The target was a putative zinc ribbon domain-containing protein from Methanobrevibacter.

Target sequence: MGFCNSCGRPMGRNDYGTNEDGSPNQDYCKDCFQNGEFTEPDITINEMIIRNAERMLRRNRDLREEEATGILCNFLPNLKRWNPNPDDEIEDEDEPVRGYRGGF

Starting minibinder sequence: PLEALRRALALYRRTGDPEIGRYTARELIRVSEAVRASGDKRLIREYKRILIAHAAQLWYNILKKAANQ

Computed backbone of the complex, before any changes:
Amino acid sequence: MGFCNSCGRPMGRNDYGTNEDGSPNQDYCKDCFQNGEFTEPDITINEMIIRNAERMLRRNRDLREEEATGILCNFLPNLKRWNPNPDDEIEDEDEPVRGYRGGF
Amino acid sequence: PLEALRRALALYRRTGDPEIGRYTARELIRVSEAVRASGDKRLIREYKRILIAHAAQLWYNILKKAANQ
Repeated sequence: MGFCNSCGRPMGRNDYGTNEDGSPNQDYCKDCFQNGEFTEPDITINEMIIRNAERMLRRNRDLREEEATGILCNFLPNLKRWNPNPDDEIEDEDEPVRGYRGGF
Repeated sequence: PLEALRRALALYRRTGDPEIGRYTARELIRVSEAVRASGDKRLIREYKRILIAHAAQLWYNILKKAANQ
């Protein structure tokens, strides 16, 4: 079972979004991604955090607002939709400076 | 320095105890800034791994609980 790289929710077999060709998208859920496009292309990460925290709190009375919001604030920025740039996940930790690999 | 979090996550996954889930979330939140400020790429990567696993487990347990009532 994976999780959506847009909203963070777990994805079961019926929760995957669709690529432009109709095939299942392995990164995003059906609520976030359809026909190769995000369903809410203009939503901000903060809006996603707040909405999903509210959804969590509605279903889990043991969870406090600051816990739901806080965990999502730390979780969502690591997801592919919100961290598409490898600068936050330096692919080669030995690489000292961008553009330095081209020796001349 | 993340061993306690790793153990708490494992216990949460094994038991489903909501208090352990909440404790682990609070601890992940509490240490997040210090981990990021450390500049230690290995520590940050391990923190993210634990954070991602915990957030997914927490959300999974919420959905599982809703399906079981």

All structures and effects described here were computed, not measured, with each outcome drawn from a comparison of predicted interfaces.

In round 1, the binder substitution A55Y was predicted to stabilize the complex greatly, and it was carried forward in the running best. Ala55, on helix 3, had touched only the target's Phe75. Tyrosine reached into a largely hydrophobic pocket formed by target Phe3, Gly8, Met56, Ile71, Leu72 and Phe75, and hydrogen-bonded to the Gly8 backbone as the pose shifted. Its ring probably filled space that alanine had left empty, while its hydroxyl found a polar partner.

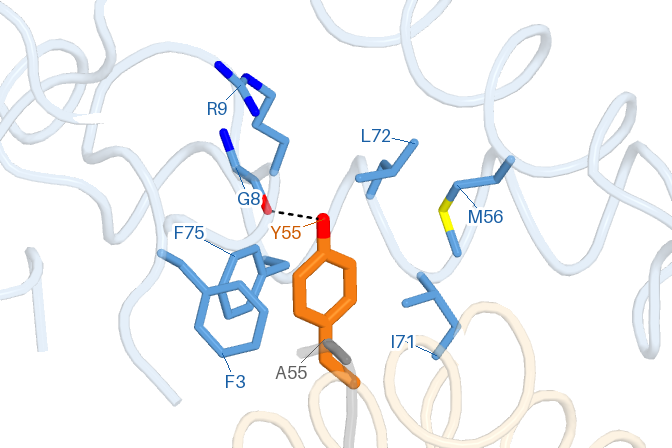
A55Y, with the old side chain in gray, the new one in orange and target residues, including Phe3, Gly8 and Phe75, in blue. Only one of the repeated predictions is pictured each time, with dashes for its possible hydrogen bonds; only those that persist from model to model count as bonds in the text.

Round 2 tested H54F, which left predicted binding about the same and was not kept. Histidine and phenylalanine both lay against target Ile71 from this helix 3 position, suggesting that a more hydrophobic ring had little to add.

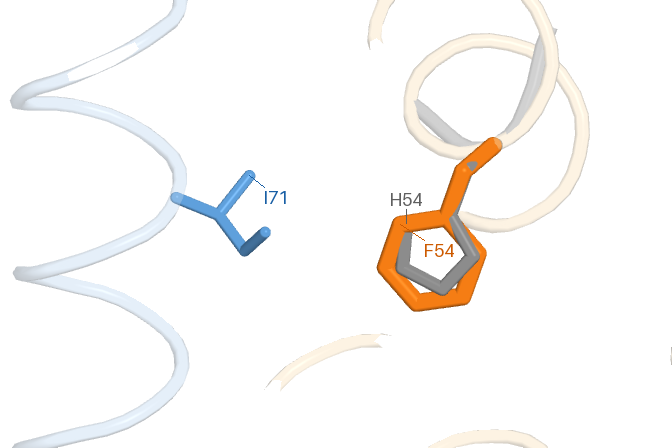
H54F beside target Ile71.

Y55N, in round 3, was predicted to impair binding severely. Asparagine preserved the hydrogen bond to target Gly8, but its packing shrank to Phe75 alone and the binder shifted. The hydrogen bond was apparently not enough without a large ring to occupy the pocket.

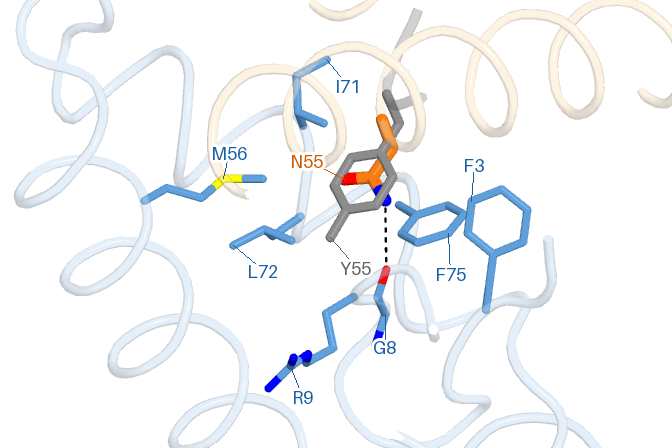
Y55N among target Phe3, Gly8, Leu72 and Phe75.

Round 4 introduced Y47N, which was predicted to destabilize the complex. Tyr47, on helix 3, had only grazed target Asn74, and asparagine made no lasting contact. Elsewhere, binder Arg26 lost its salt bridge to target Glu67, so the cost may have been indirect.

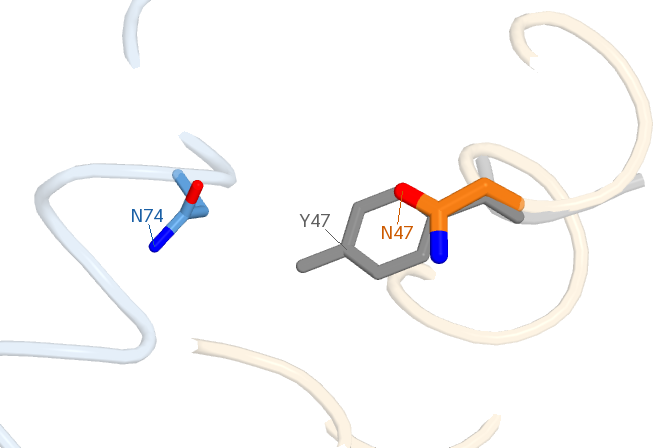
Y47N near target Asn74.

In round 5, N61Q was predicted to improve binding and joined the running best. Neither amide at this helix 3 position made steady contact with the target, and binder His54 lost its contact with target Ile71. The contacts did not explain the gain.

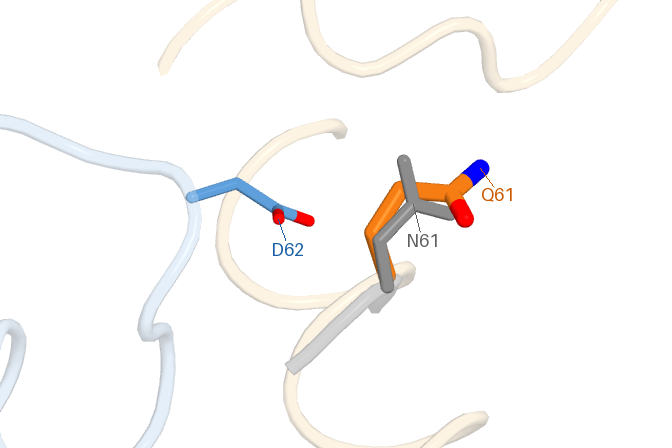
N61Q with target Asp62.

A56P followed in round 6 and was predicted to destabilize the complex sharply. Binder Ala56 had rested on target Phe3, whereas the proline variant could not be placed with confidence. Proline lacks the backbone NH needed for helical hydrogen bonding, and it probably distorted helix 3 right beside Tyr55.

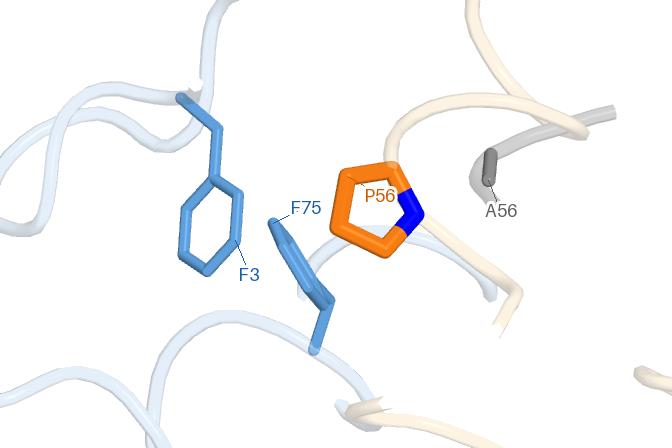
A56P with target Phe3 and Phe75.

With Y47E in round 7, binding was predicted to be impaired. Glutamate gave up tyrosine's marginal contact with target Asn74 and found no replacement. So small a change hardly accounted for the result, although the outcomes with both asparagine and glutamate suggested that the aromatic ring might support the binder's own structure.

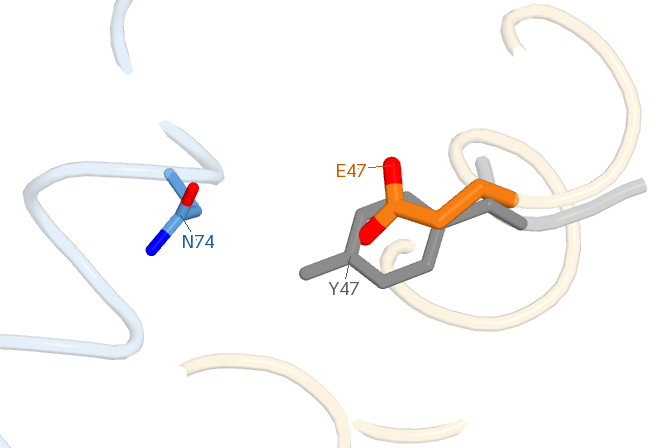
Y47E near target Asn74.

Round 8 placed R26I on helix 2, with no appreciable effect on predicted stability, and the running best kept its arginine. Arg26 had packed against target Glu67 and formed a salt bridge with it, while isoleucine merely brushed target Glu66. That salt bridge seemed dispensable, perhaps because binder Arg22 also paired with Glu67.

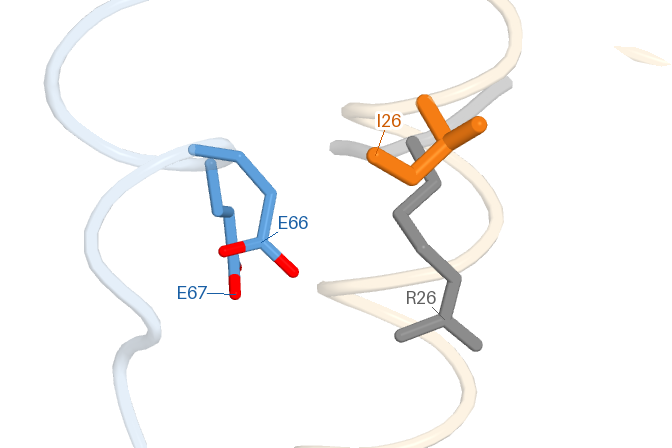
R26I beside target Glu66 and Glu67.

Y55S, in round 9, was predicted to destabilize the complex greatly. Serine touched only target Phe75, the hydrogen bond to Gly8 disappeared, and the pose moved. A hydroxyl on so short a side chain could presumably neither reach the target backbone nor make up for the missing ring.

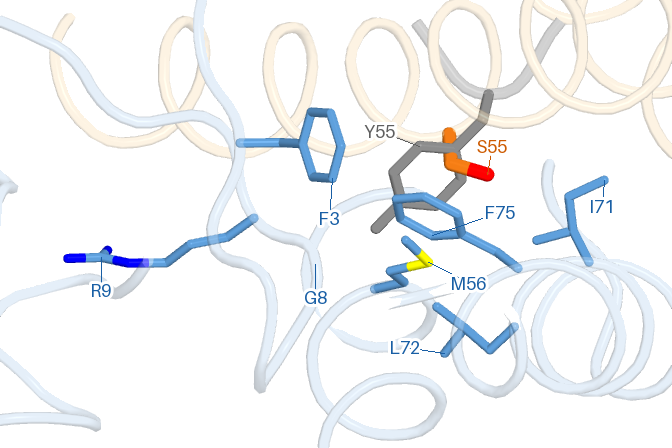
Y55S among target Phe3, Gly8, Met56 and Phe75.

In round 10, L28Y was predicted to impair binding by a wide margin. Leu28, on helix 2, had packed against target Ile71. Tyrosine made no steady target contact, and its neighbor Ile29 lost hold of Ile71 as well. The larger, more rigid side chain probably did not fit where leucine had.

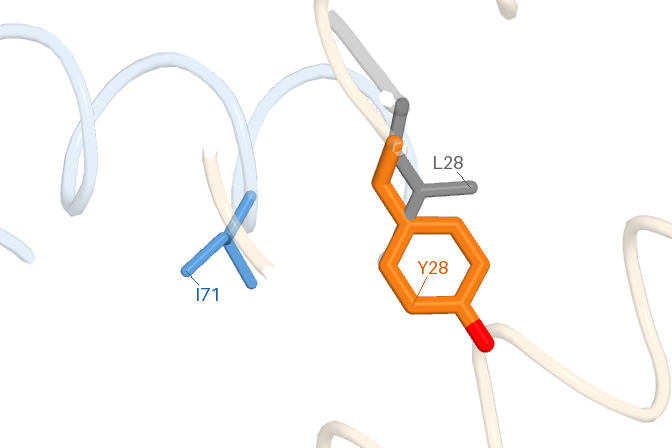
L28Y beside target Ile71.

Round 11 brought S32T, which was predicted to destabilize the complex. Threonine kept serine's hydrogen bond from helix 2 to target Asn74 and added packing against it, but binder Arg36 lost its own hydrogen bond to that residue. The extra methyl group may have disturbed the polar arrangement around Asn74.

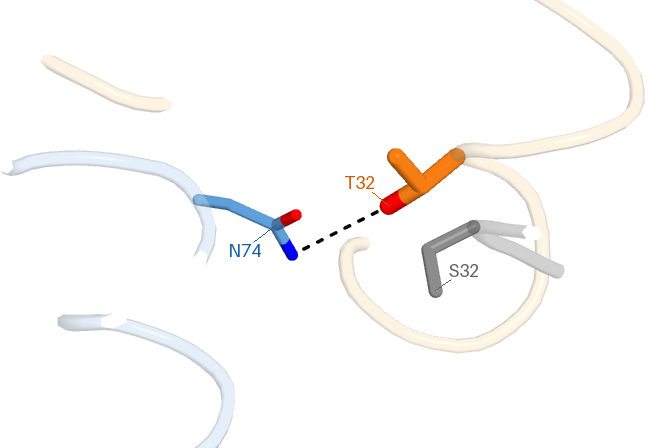
S32T beside target Asn74.

For A25H in round 12, the prediction was severely impaired binding. Ala25, on helix 2, had sat against target Ile71. Histidine retained that contact, packed against target Glu67 and hydrogen-bonded to its backbone. However, binder Pro18, Arg22 and Leu28 lost their packing against target Asp62, Glu67 and Ile71, respectively. The added bulk seemed to win local contacts at the expense of the fit along the helix.

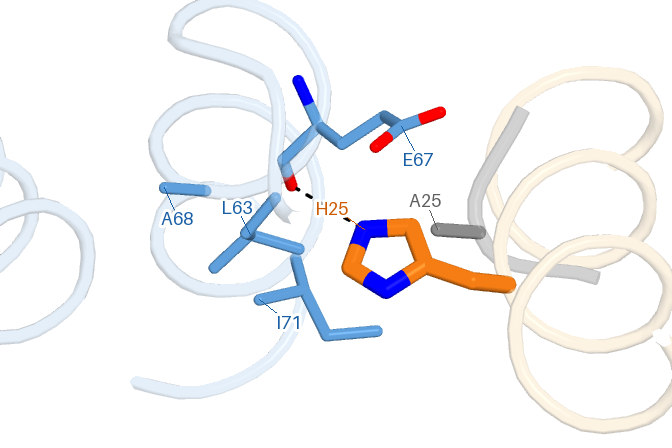
A25H with target Leu63, Glu67, Ala68 and Ile71.

Y55P, in round 13, was predicted to destabilize the complex drastically. Where tyrosine had filled the pocket and bonded to target Gly8, proline yielded no reliable pose. It probably both emptied the pocket and disrupted helix 3.

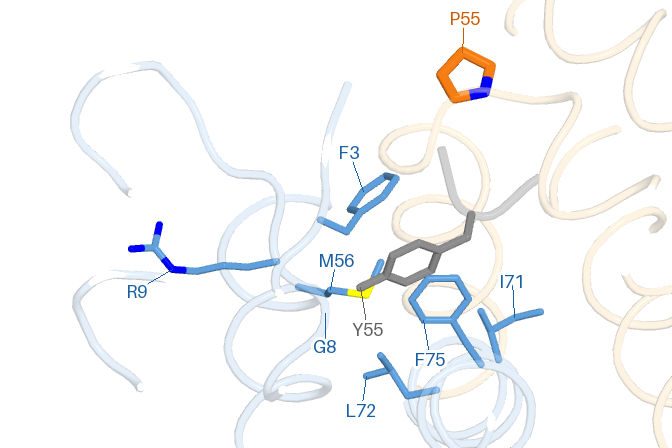
Y55P laid onto the earlier design's pose, with target Phe3, Gly8 and Phe75.

Round 14 tested Y55H, and binding was predicted to be greatly impaired. Histidine kept the hydrogen bond to target Gly8 and the contacts with Phe3 and Phe75, but no longer reached Met56, Ile71 or Leu72. Its ring was likely too small and polar for the aliphatic part of the pocket.

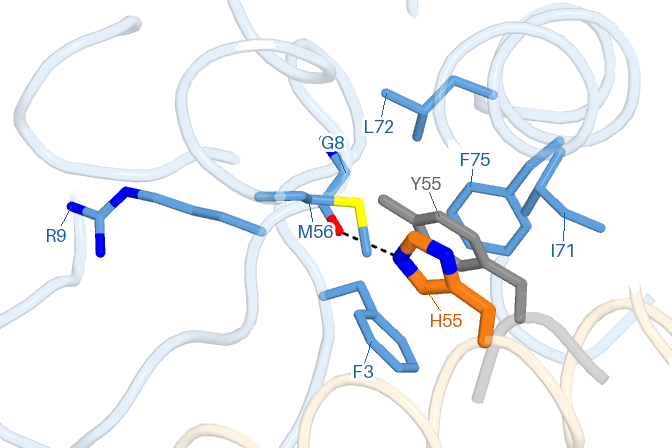
Y55H among target Phe3, Gly8, Met56, Ile71, Leu72 and Phe75.

In round 15, A66E was predicted to stabilize the complex, and it became part of the running best. Binder Ala66, near the end of helix 3, had made no steady target contact. The longer, negatively charged glutamate formed a salt bridge with target Arg59, which plausibly outweighed the loss of packing between binder Tyr55 and target Met56.

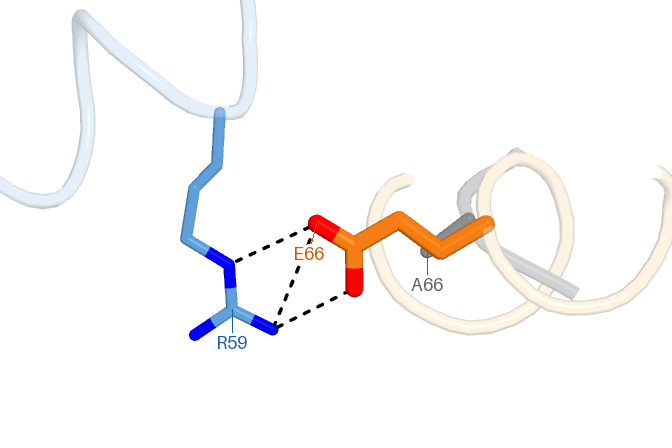
A66E beside target Arg59.

A53I, in round 16, made essentially no difference to predicted binding and was not retained. Neither residue at this helix 3 position engaged the target steadily. Binder His54 regained its contact with target Ile71, but the added hydrophobic surface itself apparently found no partner.

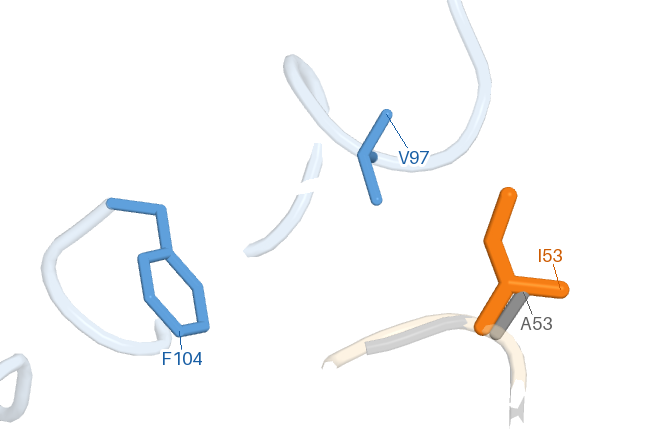
A53I with target Val97 and Phe104.

Round 17 repeated Y55P on the running best that now carried A66E, and it was again predicted to impair binding severely. Tyrosine's well-defined seat in the pocket gave way to an uncertain pose. The added glutamate evidently could not compensate for a proline at this position.

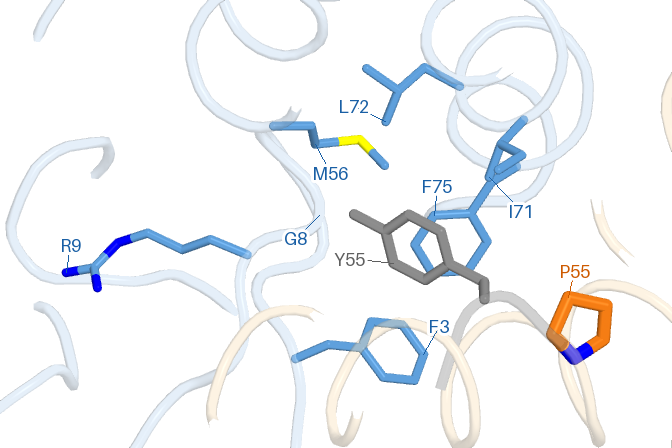
Y55P with target Phe3, Gly8, Ile71, Leu72 and Phe75.

The best design overall was A55Y/N61Q/A66E. It had a confidently modelled interface and was predicted to form a far more stable complex than the starting design.

Final minibinder sequence: PLEALRRALALYRRTGDPEIGRYTARELIRVSEAVRASGDKRLIREYKRILIAHYAQLWYQILKKEANQ

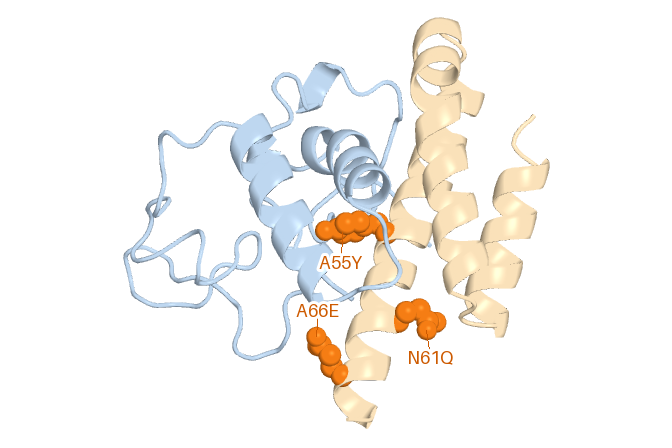
The whole final complex, with the target in pale blue, the binder in pale orange and the side chains that differ from the start as orange spheres.

Above all, the predictions favored tyrosine at binder position 55, where a large ring packed among target Phe3, Ile71, Leu72 and Phe75 and a hydrogen bond reached the Gly8 backbone. Alanine, serine, asparagine, histidine and proline all fell far short. Binder Ile52, Leu58, Trp59, Ile62 and Leu63 extended this hydrophobic face of helix 3, although none was varied. On helix 2, the predictions favored a close fit, with a small Ala25 and an aliphatic Leu28 against target Ile71, and serine over threonine at position 32, near target Asn74.

Toward the edges, they favored an acidic side chain at binder position 66 to meet target Arg59 and, for less clear reasons, glutamine at 61 and tyrosine at 47. Binder Arg22 paired with target Glu67 in the final model, while positions 26, 53 and 54 each tolerated the one substitution tried. The predictions argued against proline at 55 or 56 and against extra bulk at 25, 28 or 32, even where the larger side chain made new contacts of its own.